Interviewer: The target is adenylate cyclase CyaB from Alphaproteobacteria: MAAAISTTTALQAKGMLCDPGSHFDGRYEVERKYRVHSLEPFRSKILSMGAVPFTLGNVETDIFLDQPDGRLALNDQQQVVRLMQPSGRVLWICKGPGSDRCVAMDLDGSEKTLEMLSALGFVGTGRLVKQRDIYFAGDFHITLDRLEGLGCFVEIAVMSDAADSLSYWATRIGEFANGLGLDAAQAEERSYRAMMTGKDGAGDLPQT

The starting nanobody, numbered sequentially, is: EVQLVESGGGLVQAGGSLRLSCVASGIITDDSRMAWYRQPPGNERDWVATIFLSNTYYADSVKGRFTVSRDNAKNTLYLQMNSLEPEDTATYYCWDYDENIWGQGTLVTVSS

Predicted complex (target, then binder):
Amino acid sequence: MAAAISTTTALQAKGMLCDPGSHFDGRYEVERKYRVHSLEPFRSKILSMGAVPFTLGNVETDIFLDQPDGRLALNDQQQVVRLMQPSGRVLWICKGPGSDRCVAMDLDGSEKTLEMLSALGFVGTGRLVKQRDIYFAGDFHITLDRLEGLGCFVEIAVMSDAADSLSYWATRIGEFANGLGLDAAQAEERSYRAMMTGKDGAGDLPQT
Amino acid sequence: EVQLVESGGGLVQAGGSLRLSCVASGIITDDSRMAWYRQPPGNERDWVATIFLSNTYYADSVKGRFTVSRDNAKNTLYLQMNSLEPEDTATYYCWDYDENIWGQGTLVTVSS
């Protein structure tokens, strides 16, 4: 079987390397986000290291929902209905409680799910749109993100079913990022959601 | 780090009105989701009102009497409280949903 390597459209070719399995294939996620000026140097570097494209050129629209009293946020939880184009995938993603819990499932569509959530008293709490490319490099999930108004970011994550491995993977992610030329000064602790609400001339948030 | 500072609390007679303010150190936009909570003496913190974009939401106990609003140019969230009742006695807090940050609170005492 032909392997699709280093190109977006080649991933639809007849290769086992293009298996479009779930990028949320564990119950725990360790993730670090880095602000960058441009994505192309990092794309070139991970490809030269043999990273395998998973999804390229998707625009992700995240619809965040909580109850009016913010009950999920107060419990350190989050839920998102994510629409992806052009792939057509729809995900329901639930994070928390705790910083590492992340469970998702594919949906047949978003409309009925949003209606059901509304009937249960959930309301929209935000919307986020980003262009996202996802690569795999061994255990690492590498995302290259572009957000209008916020700029470019690289995220490095590992999914695991072993809660006691998370500290190990946090260290490994830091080492991997350093190998890409990403350092602590570029680390971004805020979620994209938080950056969007405080972005315009706010005093800088404390750095890590 | 965003910081929130409430003011405008005090002693008021039943049936009276107060306006609380919450000044944020960061910039507030229409995309900011902000809320008021209150903690009656000896009780847990209760949700009061939320504002996000052009939408406002209220707990049933205050609906029709309280109005949440904001002035983005002043980075300030407001709570207008009318027809106050002794049961409204509490320390009132503002809350930034996205940062999960609370102010230090302002005490409102409603006397009968």
């Amino acid at each position: 079987m032909a392997a699709a390597i280093s190109t977006t459209t080649a991933l639809q070719a007849k290769g086992m390397l293009c298996d479009p399995g779930s990028h949320f294939d564990g119950r725990y996620e360790v993730e670090r986000k880095y602000r960058v000026h441009s994505l192309e140097p990092f794309r070139s570097k991970i490809l030269s290291m043999g990273a395998v494209p998973f999804t390229l050129g998707n625009v992700e629209t995240d619809i965040f929902l909580d109850q009016p009293d913010g009950r999920l946020a107060l419990n350190d939880q989050q839920q998102v209905v994510r629409l992806m184009q052009p792939s057509g995938r729809v995900l329901w993603i639930c994070k928390g409680p705790g910083s590492d819990r992340c469970v998702a499932m594919d949906l047949d569509g978003s409309e009925k799910t949003l209606e059901m959530l509304s009937a249960l008293g959930f309301v929209g709490t935000g919307r986020l749109v980003k262009q996202r490319d996802i690569y795999f490099a061994g255990d690492f999930h590498i995302t290259l993100d572009r957000l209008e108004g916020l700029g470019c970011f690289v995220e490095i994550a590992v999914m695991s079913d072993a809660a006691d491995s998370l500290s190990y993977w946090a260290t490994r992610i830091g080492e991997f990022a350093n190998g890409l030329g990403l350092d602590a000064a570029q680390a971004e602790e805020r979620s994209y959601r938080a950056m969007m609400t405080g972005k315009d001339g706010a005093g800088d948030l404390p750095q890590t | 780090e965003v910081q929130l500072v409430e003011s405008g609390g005090g002693l008021v007679q039943a049936g009276g009105s107060l306006r609380l303010s919450c000044v944020a150190s960061g910039i507030i936009t229409d995309d900011s989701r902000m809320a008021w909570y209150r903690q009656p003496p000896g009780n847990e913190r209760d949700w009061v009102a939320t504002i996000f974009l052009s939408n406002t939401y209220y707990a049933d106990s205050v609906k029709g009497r309280f109005t949440v609003s904001r002035d983005n140019a002043k980075n300030t969230l407001y709570l207008q409280m009318n027809s106050l009742e002794p049961e409204d006695t509490a320390t009132y807090y503002c809350w930034d949903y996205d940062e999960n940050i609370w102010g230090q609170g302002t005490l409102v005492t409603v006397s009968s």

Designer: Every structure and binding outcome here comes from computation, not measurement.

Interviewer: The first round changes the binder's CDR3 with Tyr97→Phe. What happens?

Designer: It is predicted to be harmful. Tyrosine hydrogen-bonds to target Asp66 and packs against Gly70, Ala73 and Thr125. Phenylalanine keeps only Gly70, the pose shifts, and binder Asp98 loses its salt bridge to target Arg193. The hydroxyl probably anchors the loop.

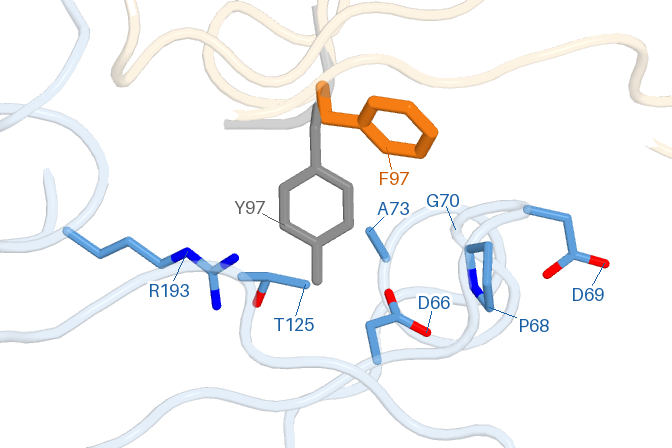
Tyr97→Phe near target Asp66 and Gly70, with the old side chain gray, the new orange and target residues blue. In every panel, a dashed line is a polar contact in that particular model; the text counts only contacts that most of the models share.

Interviewer: What about Asp31→Tyr with Arg33→Lys, in CDR1?

Designer: That scores far below the start, with no reliable pose. Asp31 had no steady contact, but Arg33 hydrogen-bonded to the backbone of target Gln67 and Pro68. Either change could be responsible.

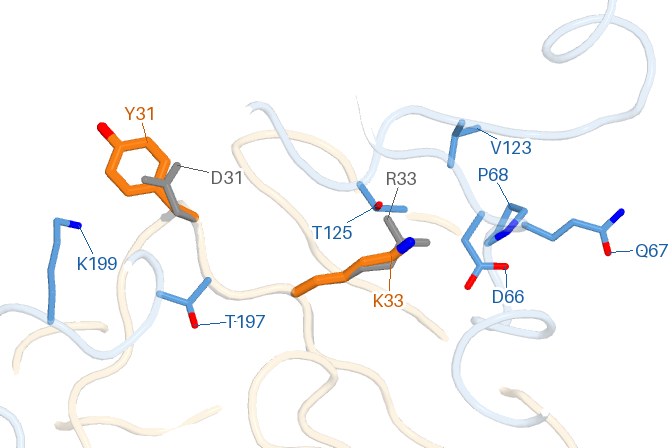
Asp31→Tyr and Arg33→Lys overlaid on the earlier pose, near target Gln67 and Pro68.

Interviewer: And Thr50→Ile in CDR2, with Asp98→Ser?

Designer: The pair is predicted to be very harmful, leaving the placement uncertain. Isoleucine lacks the hydroxyl for Thr50's hydrogen bond to the target's Pro68 backbone, and serine lacks the charge to pair with Arg193.

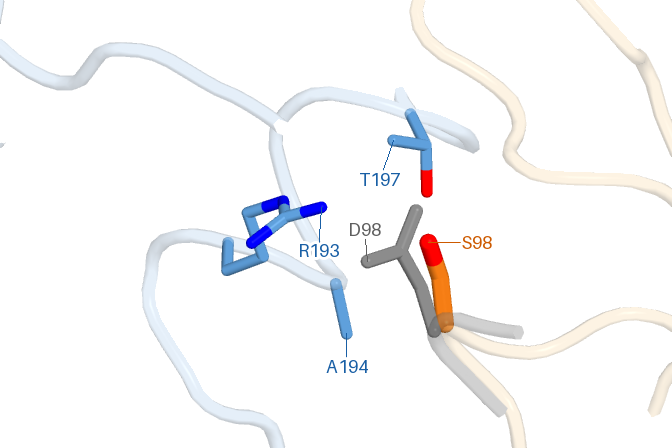
Asp98→Ser overlaid on the earlier pose, near target Arg193.

Interviewer: How do Thr50→Lys and Phe52→Leu fare?

Designer: They score far below the start, without a convincing complex. Lysine may be too long for threonine's spot beside target Pro68, while leucine removes the ring lying against Thr125.

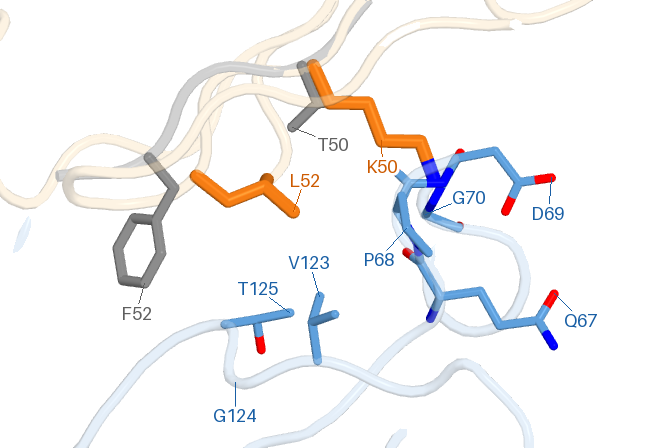
Thr50→Lys and Phe52→Leu overlaid on the earlier pose, near target Pro68 and Thr125.

Interviewer: Thr50→Met with Tyr97→Lys?

Designer: These are predicted to be very harmful, and no dependable pose emerges. Both replace hydroxyls that bonded to the target, at Pro68 and Asp66, so their effects cannot be separated.

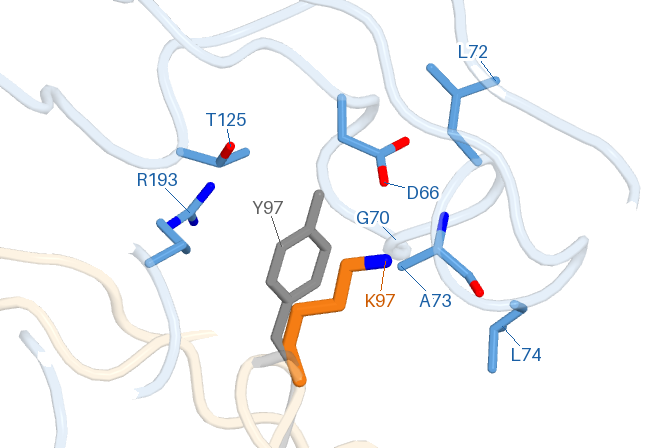
Tyr97→Lys overlaid on the earlier pose, near target Asp66.

Interviewer: Next come Tyr57→Phe in CDR2 and Asp98→Glu.

Designer: The variant scores far below the start and cannot be placed confidently. Tyr57 rested on target Pro68 and Val123. Glutamate keeps the charge, but its extra carbon may misalign the bridge to Arg193.

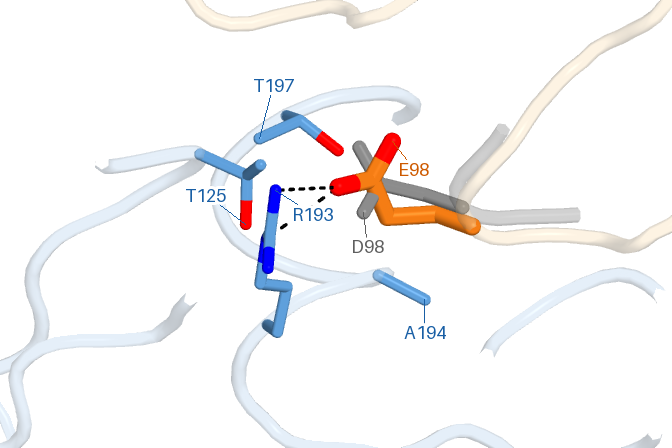
Asp98→Glu near target Arg193 and Thr197.

Interviewer: And Asp98→Glu with Gly26→Asn in CDR1?

Designer: This too is predicted to be very harmful, with an unresolved pose. Gly26 had no steady contact, so suspicion falls on the shared glutamate, though it is never tried alone.

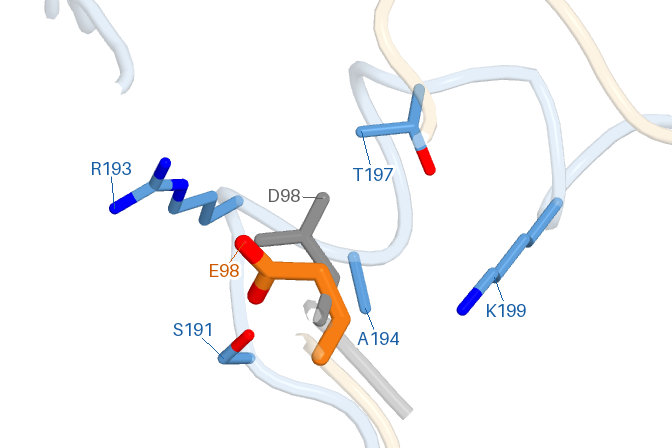
Asp98→Glu near target Arg193 and Lys199.

Interviewer: What of Gly26→Ser with Glu99→Thr in CDR3?

Designer: That scores above the start and becomes the running best. Ser26 grazes target Lys199, while position 99 loses a faint touch on Ala194. Such marginal contacts don't explain the gain.

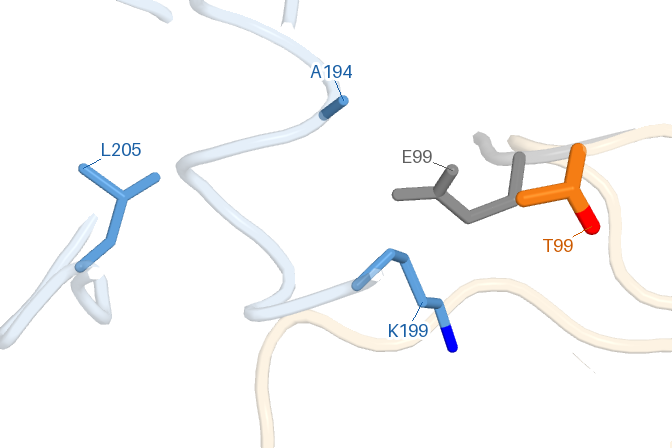
Glu99→Thr near target Ala194 and Lys199.

Interviewer: On that design, what does Tyr97→Lys do alone?

Designer: It is predicted to be very harmful, giving no trustworthy pose. Tyrosine's hydrogen bond to target Asp66 and its broad packing go. Lysine might also be repelled here, since binder Arg33 already sits near target Arg193.

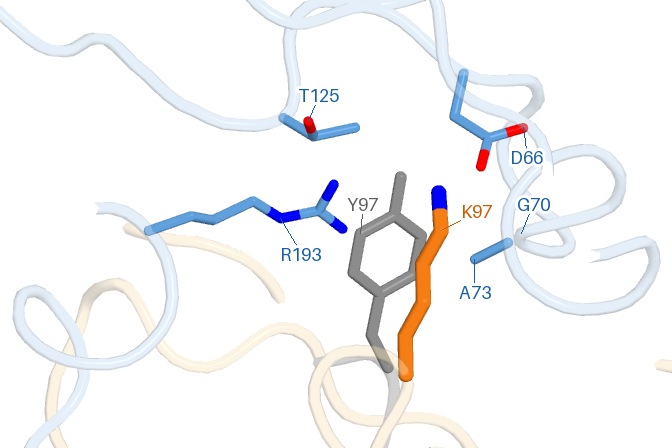
Tyr97→Lys overlaid on the earlier pose, near target Asp66 and Arg193.

Interviewer: Thr50→Phe with Asp98→Gln?

Designer: They score far below the running best, and the placement is unreliable. A bulky ring replaces the hydroxyl bonded to target Pro68, and neutral glutamine cannot form a salt bridge with Arg193.

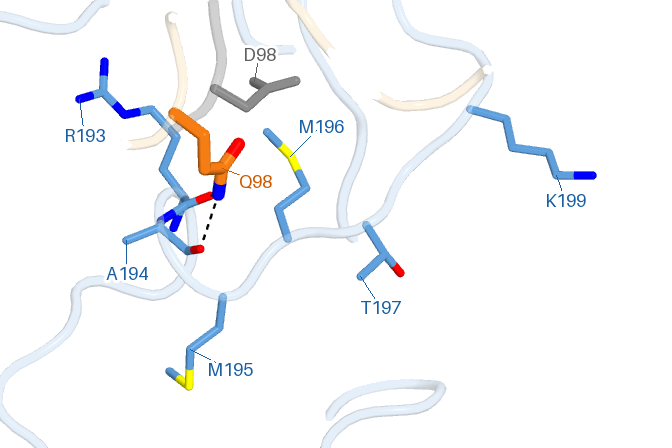
Asp98→Gln near target Arg193 and Thr197.

Interviewer: How about Arg33→Gln with Asp98→Tyr?

Designer: Together they are predicted to be very harmful, with no credible pose. In the running best, Arg33 bonds to the target's Thr125 backbone. Glutamine removes its like charge near Arg193, but tyrosine sacrifices the bridge to that same arginine.

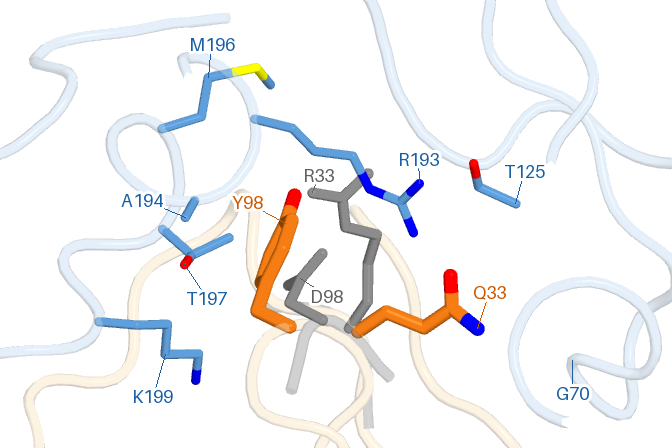
Arg33→Gln and Asp98→Tyr overlaid on the earlier pose, near target Thr125 and Arg193.

Interviewer: And Arg33→Phe by itself?

Designer: It is predicted to be helpful and joins the running best. The ring packs against target Pro68 and Thr125. That packing, with less repulsion from Arg193, apparently outweighs the lost hydrogen bond.

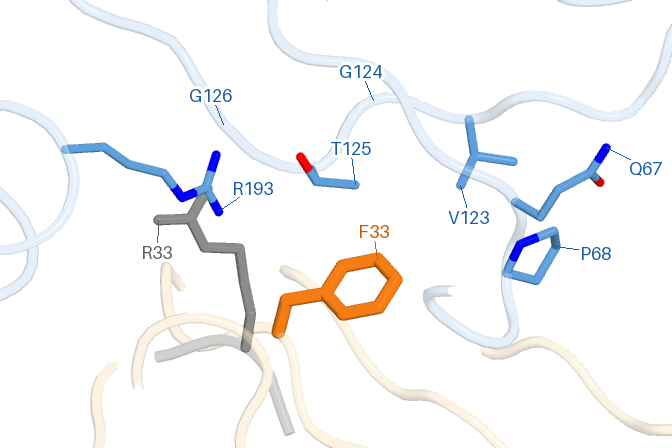
Arg33→Phe near target Pro68, Thr125 and Arg193.

Interviewer: Now Asp96→His with Tyr97→Lys, both in CDR3?

Designer: The pair scores above the running best and is carried forward. Position 96 trades a salt bridge with target Lys199 for a hydrogen bond to the Thr197 backbone. Lys97 forms a salt bridge with Asp66, hydrogen-bonds to Thr125 and still packs on Gly70 and Ala73. The pose shifts, bringing binder Val2 against target Gly198, and binder Gln3 and Ser25 against Leu205. Removing Arg33 may have made this lysine acceptable, but His96 could matter too.

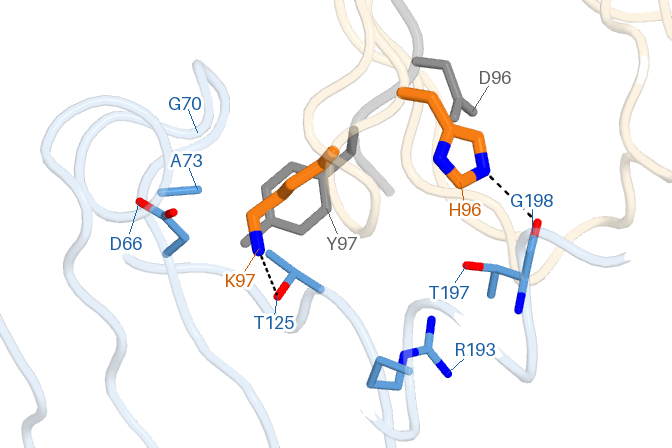
Asp96→His and Tyr97→Lys near target Asp66, Thr125 and Thr197.

Interviewer: What does Thr99→Met do?

Designer: It is predicted to be harmless, with no gain, so threonine stays. Its contact moves from target Ala194 to Gly198, and the new contacts of binder Val2, Gln3 and Ser25 disappear, suggesting they are dispensable.

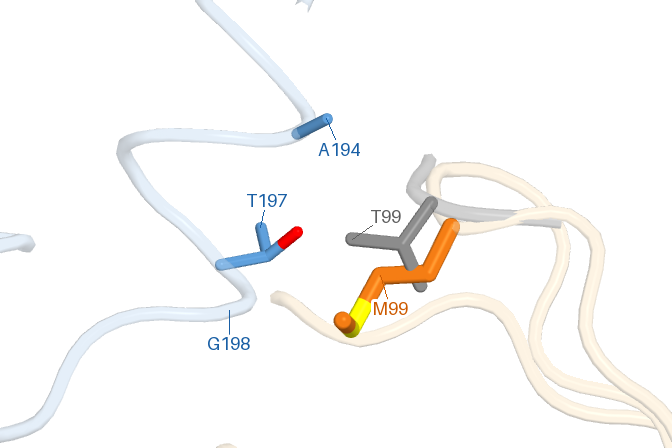
Thr99→Met near target Ala194 and Gly198.

Interviewer: Tyr57→Phe alone?

Designer: It scores about level with the running best and isn't kept. Either ring covers target Pro68 and Val123, so the hydroxyl seems unnecessary. This adds to the suspicion of its earlier partner, Asp98→Glu.

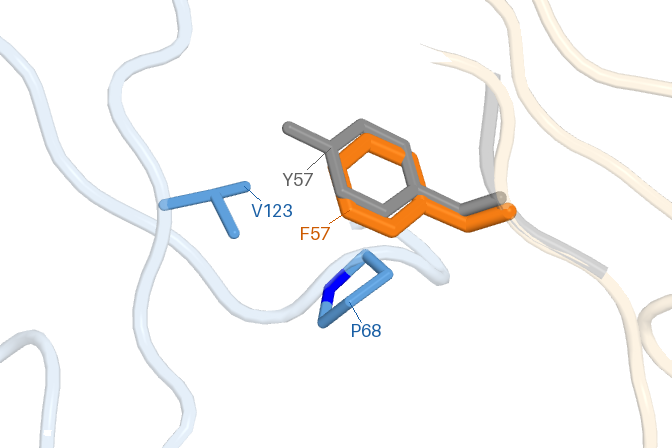
Tyr57→Phe near target Pro68 and Val123.

Interviewer: Ser26→Tyr with Asp31→Gly?

Designer: That scores below the running best. Binder Asp31 by now has a salt bridge and a backbone hydrogen bond with target Arg193, which glycine only brushes. Position 26 moves from Gly198 to Thr197 as the pose shifts. The lost bridge is a plausible cause, though not isolated.

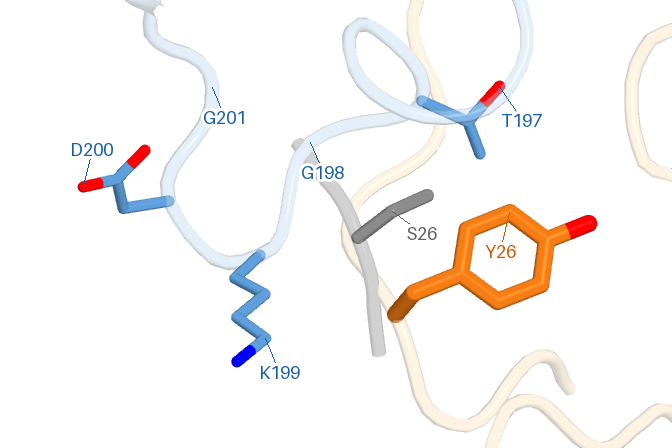
Ser26→Tyr near target Thr197 and Gly198.

Interviewer: What about Lys97→Asp with Asp98→Gln?

Designer: They are predicted to be very harmful, leaving the pose undetermined. The salt bridges to target Asp66 and Arg193 both lose their partners, and an acid beside Asp66 would probably be repelled.

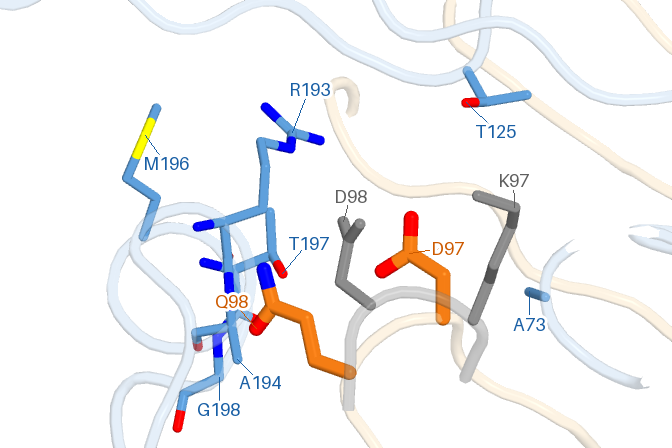
Lys97→Asp and Asp98→Gln overlaid on the earlier pose, near target Thr125 and Arg193.

Interviewer: And Ser26→Ile with Ile27→Phe, in CDR1?

Designer: These are predicted to be harmless but no improvement, and are dropped. Ser26 touched target Gly198, while Ile27 made a backbone hydrogen bond with Lys199 and packed against Asp200 and Gly201. Both replacements merely skim Thr197, so this edge appears forgiving.

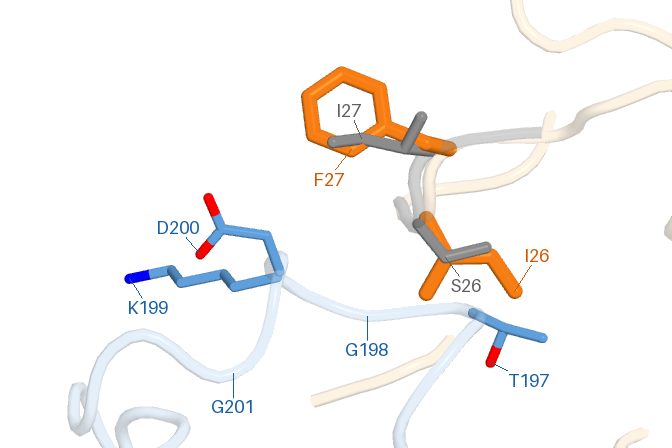
Ser26→Ile and Ile27→Phe near target Thr197 through Gly201.

Interviewer: Which design is best overall?

Designer: The one carrying Gly26→Ser, Arg33→Phe, Asp96→His, Tyr97→Lys and Glu99→Thr. It scores far above the start, with a confidently predicted interface: EVQLVESGGGLVQAGGSLRLSCVASSIITDDSFMAWYRQPPGNERDWVATIFLSNTYYADSVKGRFTVSRDNAKNTLYLQMNSLEPEDTATYYCWHKDTNIWGQGTLVTVSS

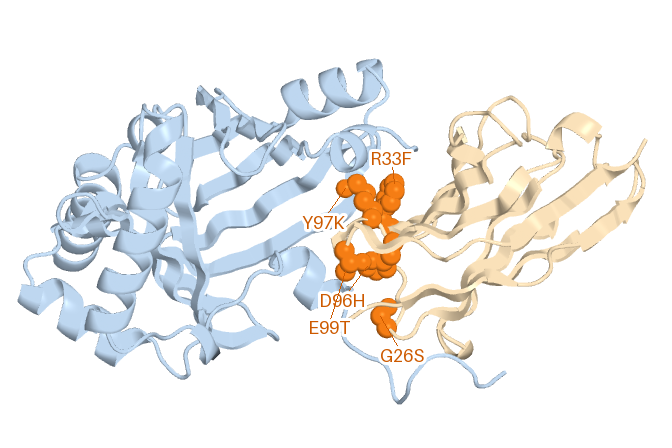
The final complex, with the target pale blue, the binder pale orange and changed side chains as orange spheres.

Interviewer: So what does this target want from a binder?

Designer: The predictions favor complementary charges beside aromatic packing. Target Arg193 pairs with binder Asp98 and Asp31. Target Asp66 takes a hydrogen-bond donor at binder position 97: tyrosine, or lysine when Phe33 and His96 accompany it.

Binder rings at 33, 52 and 57 cover target Pro68 and the Val123 to Gly126 strand, while small, polar Thr50 bonds to the Pro68 backbone. Binder Tyr37, Trp47, Trp95 and Trp102, never varied, pack along target Pro68 to Leu74. Binder positions 26, 27 and 99 look more tolerant.

The predictions argue against crowding positive charge near Arg193 or putting an acid opposite Asp66. They also discourage replacing Thr50 or Asp98, although those changes always came paired with another.